Recognition of the Leptospira accessory protein NosL by a nanobody

The target was the accessory protein NosL from Leptospira, in a sequence that may represent a single domain: MWFKNFKLFLLFFTVVFYNCGEVKPETLSVGEMKCSHCSMSIVDMRFHTQLITYKGKRYHFDAIECSDQFTKQNQIKAKQIWMTNYLNTNEFLSKEKAIVVQSKKIRSPMGGGFAAFKNHEDAFPFQN

The starting binder was a nanobody of 123 residues: QLQLQESGPGLVKPSETLSLTCTVSGGSIGGTFAYWGWIRQPPGKGLEWIGDILPLRSANYNPSLENRVTISVDTSKNQFSLKLSSVTAADTAVYYCAREPPFSVEPLDFDVRGQGTLVTVSS

Predicted complex (target, then binder):
């Protein structure tokens, strides 16, 4: 009885802790905001990336590499980074779960060719 | 699994160029969102970051070395390299190649590192 309840509690507790710390992503309309790094309008939502600080400040970017460069340039420790799923612009992927690839097959706003995918199977056609 | 291996001469004469290659296996440099970098540890001293590169972008260098260092990548060979010109005895160190995650603001934040190769600068 103790053994079964304790193991089940630990698994549930771990999952709850993992999810309780997330700051949810925000959806933008096309052209609603400018990239916080390069100042270009955010129009191709497949590459929309957002960063939330521990103080709750939210930044938006038109490309994944803009968010990376912004982080390094400003020495920001991000609480949460959300990347748009390249294949489904209604879905945001956390930095920890996203599969990010660089590919010449991807015409990104900054020309870097970086895009985020939900899993390796979706990313595979772009890695060749 | 990803592995990094340094190669190059273990002995370099003063004023010459130190040249090292890092060969990557078990993964690809091209298509990966990661920085590929070089660090060194002089005898009896701590680790020193030399520089890194994001493929198809400019390299980043330690300001104290930037006038003498070049990092380049060859994705077709799955290799990246270090050249350090005008070496002196102070450049004697164990040299490591490494992969660095994106979004890192911590110094010396590697997720994979090579075993290291000793390079001695001596006549």
């Amino acid at each position: 009885m103790w053994f079964k309840n304790f193991k089940l509690f630990l698994l549930f507790f771990t999952v709850v802790f993992y999810n309780c710390g997330e700051v949810k992503p925000e959806t933008l309309s096309v052209g609603e905001m400018k990239c916080s790094h390069c100042s270009m309008s955010i129009v191709d939502m497949r590459f929309h990336t957002q960063l939330i600080t521990y103080k709750g400040k939210r930044y938006h970017f038109d490309a994944i590499e803009c968010s990376d460069q912004f982080t390094k340039q400003n020495q920001i420790k991000a609480k949460q980074i959300w990347m748009t799923n390249y294949l489904n612009t209604n879905e945001f992927l956390s930095k920890e779960k996203a599969i990010v690839v660089q590919s010449k097959k991807i015409r990104s706003p900054m020309g870097g060719g970086f895009a985020a995918f939900k899993n390796h199977e979706d990313a595979f056609p772009f890695q060749n | 699994q990803l592995q990094l291996q340094e190669s190059g001469p273990g002995l370099v004469k003063p004023s010459e160029t130190l040249s090292l290659t890092c060969t990557v296996s078990g993964g690809s440099i091209g298509g990966t969102f990661a920085y590929w970098g070089w660090i060194r540890q002089p005898p009896g001293k701590g680790l020193e970051w030399i520089g890194d590169i994001l493929p198809l972008r400019s390299a980043n260098y330690n300001p104290s070395l930037e006038n003498r260092v070049t990092i380049s990548v060859d994705t077709s060979k799955n290799q990246f390299s270090l050249k350090l010109s005008s070496v002196t005895a102070a450049d004697t160190a164990v040299y490591y190649c490494a992969r660095e995650p994106p979004f890192s603001v911590e110094p010396l934040d590697f997720d994979v590192r090579g075993q290291g190769t000793l390079v001695t600068v001596s006549s």

The site centred on a helical stretch of the target from I64 to Q73. Around it lay a loop carrying Q75, I76 and K77, another carrying K95, and the strand residues I81, M83, V100, Q102 and F114. Residues are numbered sequentially along each chain, without an antibody numbering scheme. All structures and effects described here were computed, and none was confirmed by experiment.

In the starting model, binder G31 in CDR1 formed a main-chain hydrogen bond with the backbone of target Q102. Binder F33 lay against target I64, D68, V100 and F114, and binder Y35 hydrogen-bonded to target D68. CDR2 placed L54 on target F114 and paired R57 with target E65, while F103 of CDR3 sat among target S67, D68, I81, M83 and K95. Each step introduced substitutions into the parent sequence, meaning the best design up to that point.

The first step combined Y35W in CDR1, L56I in CDR2 and S104G in CDR3, and the variant was predicted to lose much of its affinity. The tryptophan kept a hydrogen bond to target D68 and also reached Q69, while binder D52 gained a salt bridge with target K72. Position 104 lost its backbone hydrogen bond to that lysine, and position 56 stayed peripheral. Ring bulk or a more flexible CDR3 may have outweighed the gains, but the contacts did not settle the cause. The parent sequence was kept.

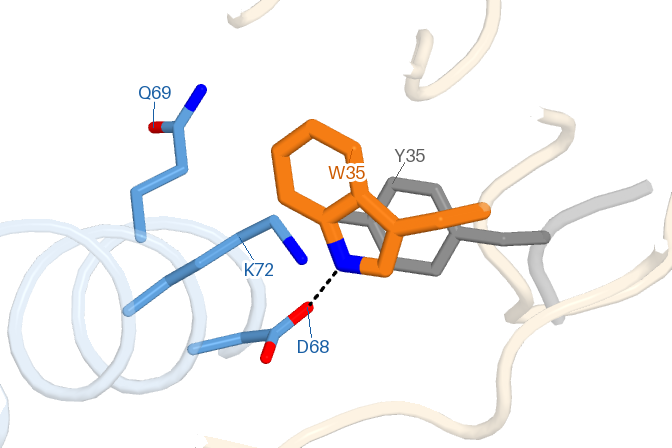
Y35W beside target D68, Q69 and K72, with the old side chain gray, the new one orange and target residues blue. These views use one predicted model apiece and draw its polar contacts as dashes; some don't hold up in repeat predictions, and the text doesn't count them.

V105P came next, in CDR3, and predicted affinity worsened sharply. The valine had rested on target Q75, whereas the proline variant could not be placed reliably on the target. Proline restricts the backbone and removes an amide hydrogen, which may have disturbed the loop in this sequence context. The variant was discarded.

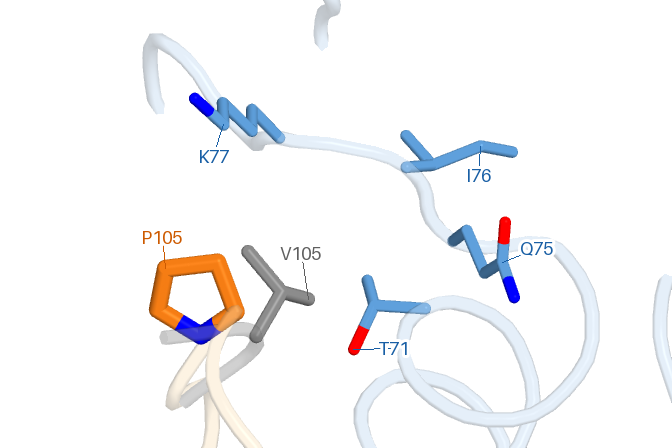
V105P with target T71, Q75, I76 and K77.

For G31S, L56F and P101R, one in each CDR, the computed affinity showed a steep decline from the parent sequence. Of the original residues, only G31 had made a substantial contact, through its backbone to target Q102. No dependable binding geometry emerged, so the loss could not be traced to one substitution, and all were dropped.

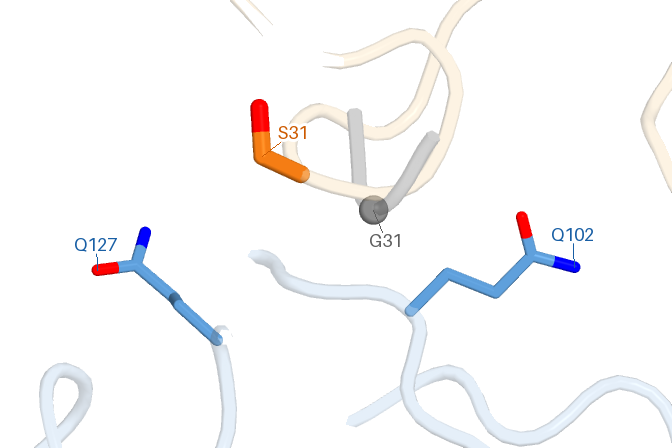
G31S with target Q102 and Q127.

The Y35H variant, set against the parent sequence, was a stronger binder in the prediction. Histidine preserved the hydrogen bond to target D68 but no longer pressed on K72. That target lysine gained a salt bridge with binder D52 and lost its bond to the backbone of binder S104. The backbones of binder G31 and S58 also gained hydrogen bonds to target Q102 and Q69, respectively. A smaller polar ring plausibly satisfied the aspartate while letting its neighbours settle. This variant became the parent sequence.

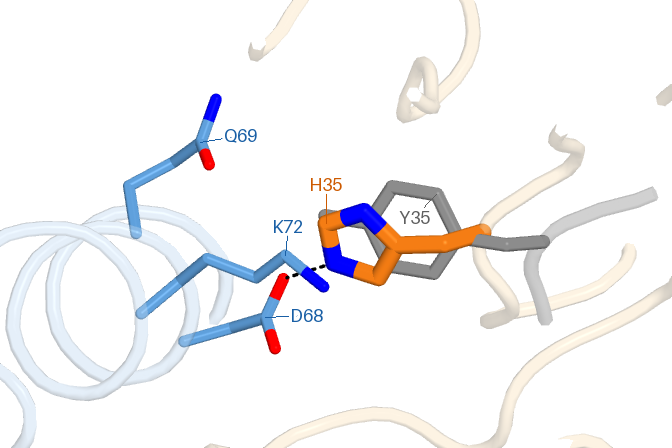
Y35H with target D68, Q69 and K72.

The T32V substitution in CDR1 seemed to do nothing to predicted affinity. Threonine and valine are similar in shape, and both only grazed target Q102 and F114, suggesting that the hydroxyl had little role there. Threonine was retained.

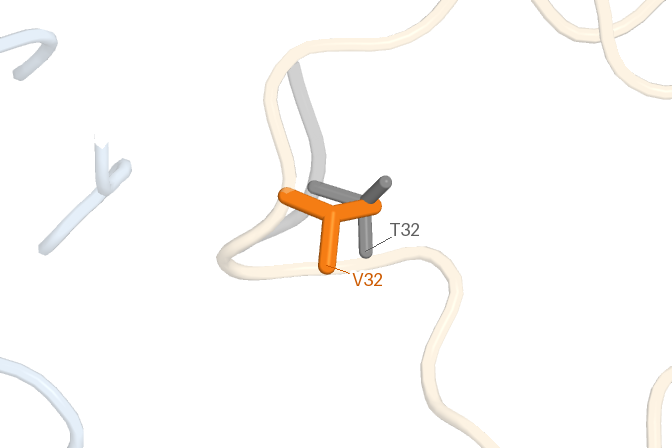
T32V, with no target residue near enough to be drawn.

A variant carrying the reversion H35Y, with E100Q and F103W in CDR3, was expected to lose affinity. The tryptophan gained a hydrogen bond to target S67 and touched I64 in place of T71. Target K72, however, lost its salt bridges to binder E100 and D52, and the backbone bonds that had arrived with H35 disappeared. The return of tyrosine probably contributed, given the earlier comparison at that position. The parent sequence stood.

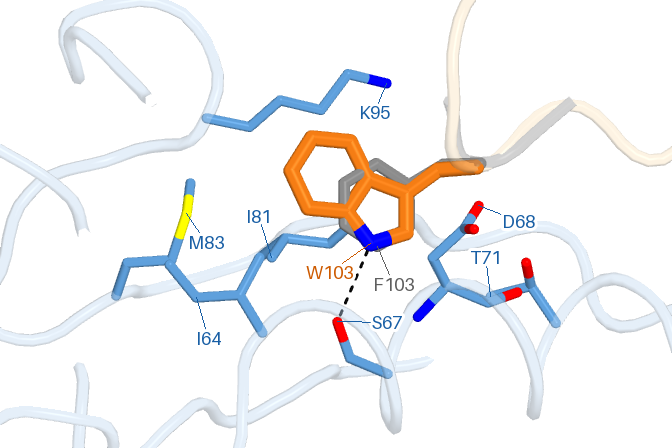
F103W among target I64, S67, D68, T71, I81, M83 and K95.

With G31Q in CDR1 and N60Q in CDR2, modelled affinity worsened. The glutamine at position 31 reached target Q127, but the backbone bonds to target Q102 were gone. Binder N60 had hydrogen-bonded to target Q69 and leaned on K72, whereas the longer glutamine only brushed K72 and Q73. Either loss of close polar contact could have been responsible, and neither substitution was kept.

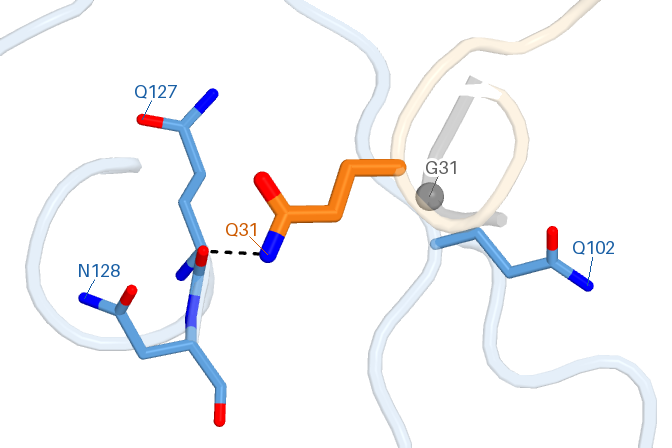
G31Q with target Q102, Q127 and N128.

For S58N in CDR2, the computed affinity showed no real departure from the parent sequence. Both residues bonded to target Q69 through the binder backbone, an interaction that should depend little on the side chain. Serine stayed.

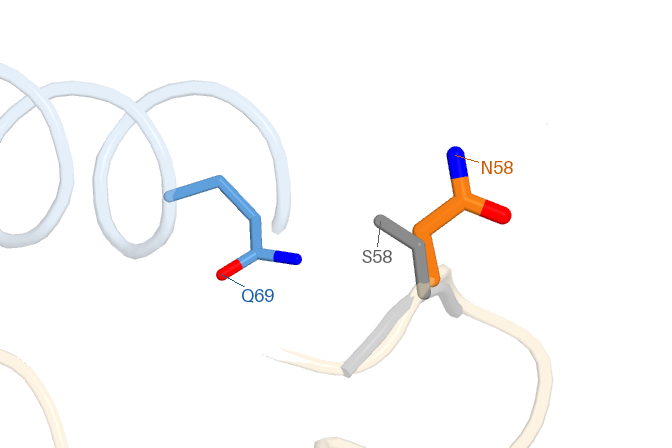
S58N with target Q69.

The variant with F33S in CDR1 and L54I in CDR2 was predicted to be a far weaker binder than the parent sequence. F33 and L54 had both covered target F114, with F33 extending over I64, D68 and V100, and without them the model found no convincing arrangement of the complex. Serine could hardly replace a phenyl ring on this largely nonpolar surface, although the altered branching at position 54 may also have mattered. Both original residues were kept.

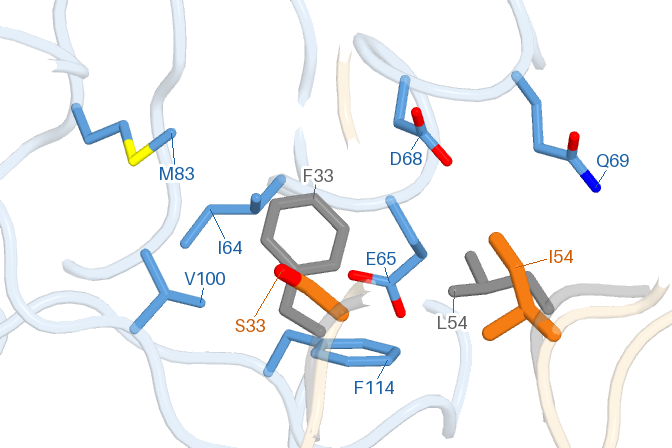
F33S and L54I laid onto the earlier design's pose, with target residues including I64, D68, V100 and F114.

Together, L56G in CDR2 and E100Q in CDR3 seemed to help predicted binding. The leucine had only skimmed target Q102 and G112, and glycine made no lasting contact. Position 100 exchanged its salt bridge with target K72 for a hydrogen bond, while binder D52 came to lie against that lysine. A neutral amide may have suited a lysine already paired with a carboxylate. Neither substitution was tested alone, however, and Q100 had made no stable contact when accompanied by Y35 and W103. Both entered the parent sequence.

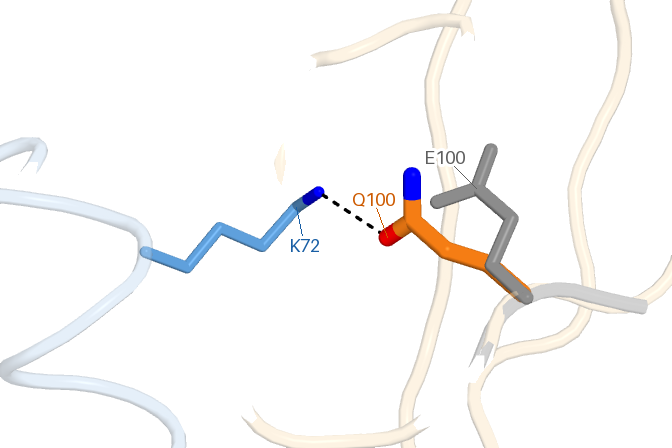
E100Q with target K72.

The P102Y variant, altered in CDR3, was predicted to lose a great deal of affinity. Proline had scarcely met target D68, whereas tyrosine lay against target K95 and hydrogen-bonded to its backbone. The added contacts did not explain the decline. Proline may have served mainly to shape the loop beside binder F103, and it was retained.

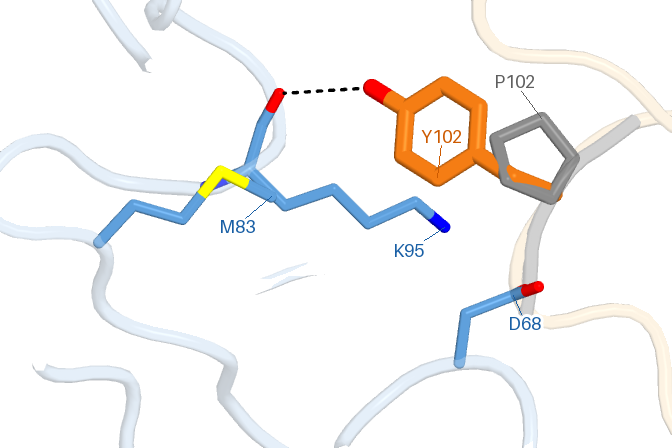
P102Y with target D68, M83 and K95.

L54W followed in CDR2, and computed affinity fell steeply. The indole kept the leucine's contacts with target E65 and F114 and added D68, but the main-chain pairing of binder G31 with target Q102 was lost, as was the bond from binder P55 to the same residue. The larger ring probably displaced the neighbouring backbone. Leucine remained.

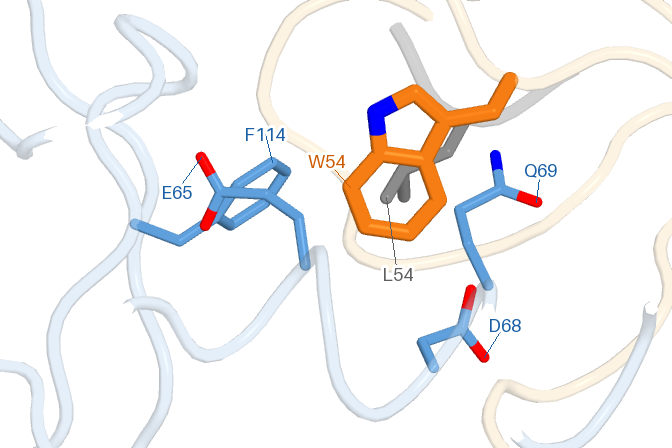
L54W with target E65, D68, Q69 and F114.

For V105L in CDR3, the prediction was a decline in affinity from the parent sequence. Valine by then contacted target T71, Q75, I76 and K77. Leucine held the loop contacts and added a backbone hydrogen bond to Q75, but lost T71, and binder D52 no longer sat as snugly against target K72. The longer side chain apparently fitted less well and was not adopted.

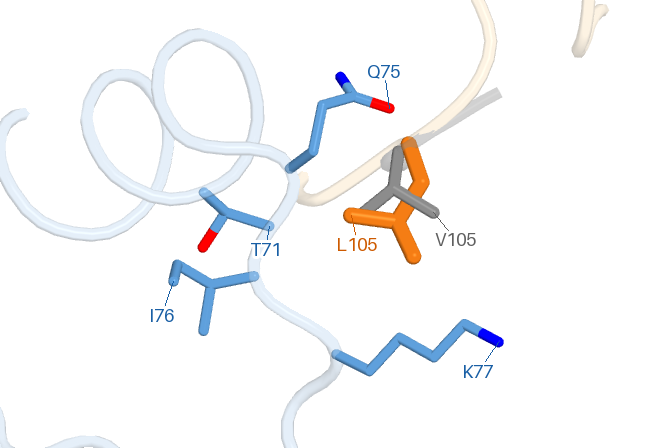
V105L with target T71, Q75, I76 and K77.

The S58Q variant, compared with the parent sequence, was modelled as a roughly equivalent binder. The backbone hydrogen bond to target Q69 persisted, as it had with asparagine, again suggesting indifference among these polar side chains. The parent sequence was unchanged.

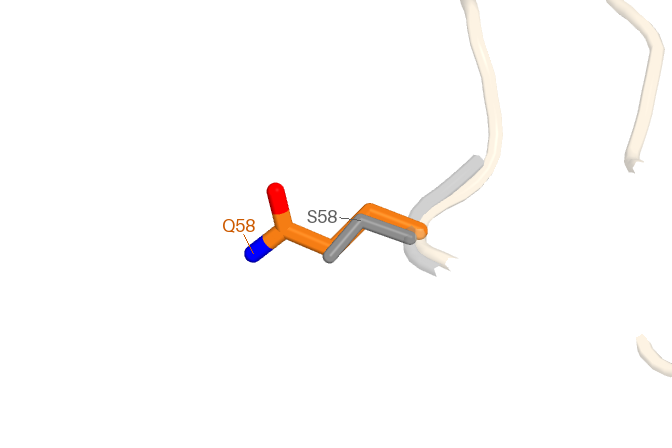
S58Q, with no target residue close enough to be shown.

The combination of H35Y, R57G and F103W, spanning the three CDRs, seemed to hurt predicted binding. Glycine gave up the arginine's contacts with target E65 and the backbone of M110, while tryptophan again bonded to target S67 and exchanged T71 for I64. As in the earlier reversion to tyrosine, binder D52 lost its salt bridge with target K72. The recurrence cast suspicion on Y35 without isolating it, and the variant was set aside.

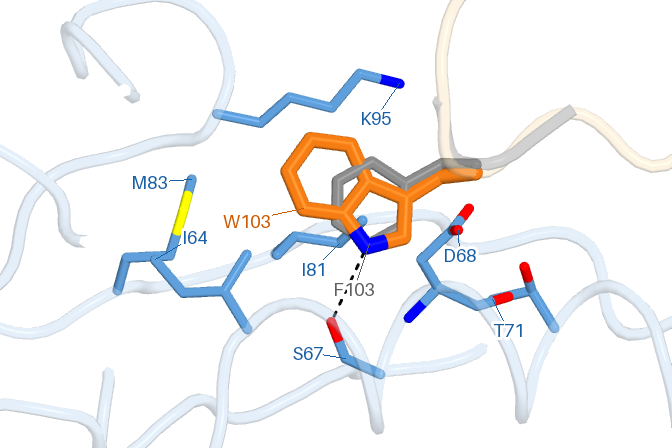
F103W with target I64, S67, D68, T71, I81, M83 and K95.

The variant combining R57G, F103W and V105P was predicted to gain affinity. Here the tryptophan hydrogen-bonded to target S67 while keeping contact with T71, D68, I81, M83 and K95. An indole offers both a broad nonpolar face and a hydrogen-bond donor, which plausibly suited this mixed pocket. Binder P105 rested on target Q75, I76 and K77, G57 made no stable contact, and the D52 salt bridge survived alongside H35. Each substitution had appeared in a variant with lower predicted affinity, V105P on its own, so their value seemed to depend on context. All three passed into the parent sequence.

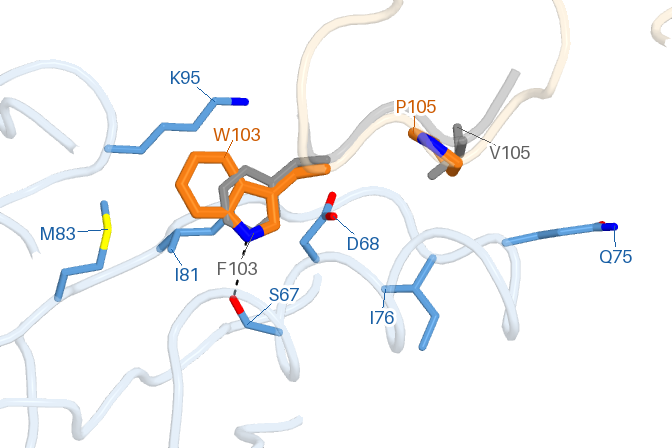
F103W and V105P with target S67, D68, Q75, I76, I81, M83 and K95.

With L54V in CDR2 and P102L and P105N in CDR3, expected affinity dropped sharply. Each new residue touched the same target residues as its predecessor, so the local contacts explained little. Elsewhere, binder G31 lost its main-chain pairing with target Q102. Removing the prolines may have loosened CDR3, or the shorter valine may have shifted the fit. None was carried forward.

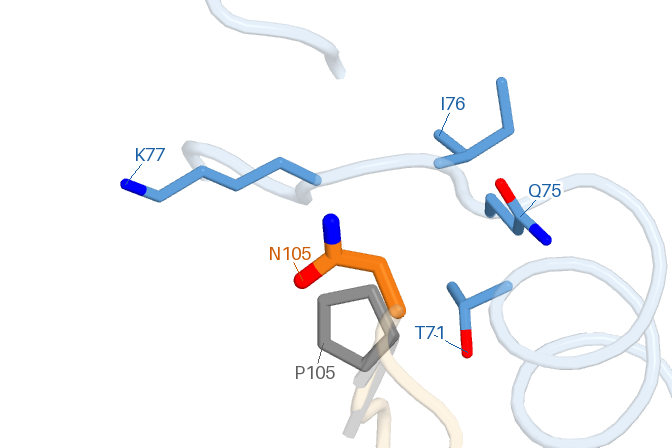
P105N with target T71, Q75, I76 and K77.

For F33I in CDR1 and W103L in CDR3, computed affinity declined from the parent sequence. Isoleucine no longer reached target I64, and leucine lost the hydrogen bond to target S67 along with contact to T71 and M83. The smaller aliphatic side chains probably filled their sites less completely, though their separate costs were unknown. The aromatic residues were kept.

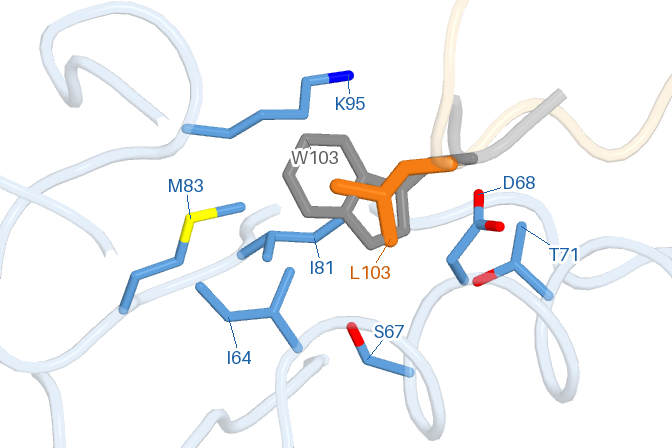
W103L among target I64, S67, D68, T71, I81, M83 and K95.

The best design overall carried Y35H, L56G, R57G, E100Q, F103W and V105P. It was predicted to bind far better than the starting nanobody, and its interface was modelled with confidence. Its sequence was: QLQLQESGPGLVKPSETLSLTCTVSGGSIGGTFAHWGWIRQPPGKGLEWIGDILPGGSANYNPSLENRVTISVDTSKNQFSLKLSSVTAADTAVYYCARQPPWSPEPLDFDVRGQGTLVTVSS

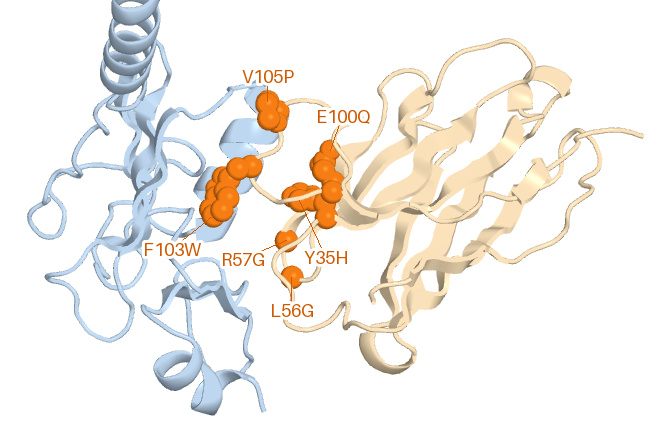
The whole final complex, with the target pale blue, the binder pale orange and side chains that differ from the start as orange spheres.

The predictions favoured a binder with aromatic side chains at positions 33 and 103: phenylalanine over target I64, V100 and F114, and, in the best combination, tryptophan against target I81 and M83 with a hydrogen bond to S67. Along the target helix they favoured a polar network, with a compact histidine at binder position 35 facing D68, binder D52 and Q100 engaging K72, and binder N60 bonding to Q69. Of the adopted substitutions, only Y35H showed a predicted benefit in isolation. The preferred designs also kept a medium-sized leucine at position 54 on target F114, and the backbones of G31 and P55 bonded to target Q102. In CDR3 they kept proline at 102, while proline at 105 suited the target loop only in the later sequence context.

Binder positions 32 and 58 tolerated the conservative substitutions tried, and the best design needed no side chain at 56 or 57. The predictions argued against larger rings at 35, tryptophan at 54, leucine at 105, replacement of P102, and combinations that removed the aromatic residues or broke the main-chain pairing with target Q102, even where new contacts appeared in exchange.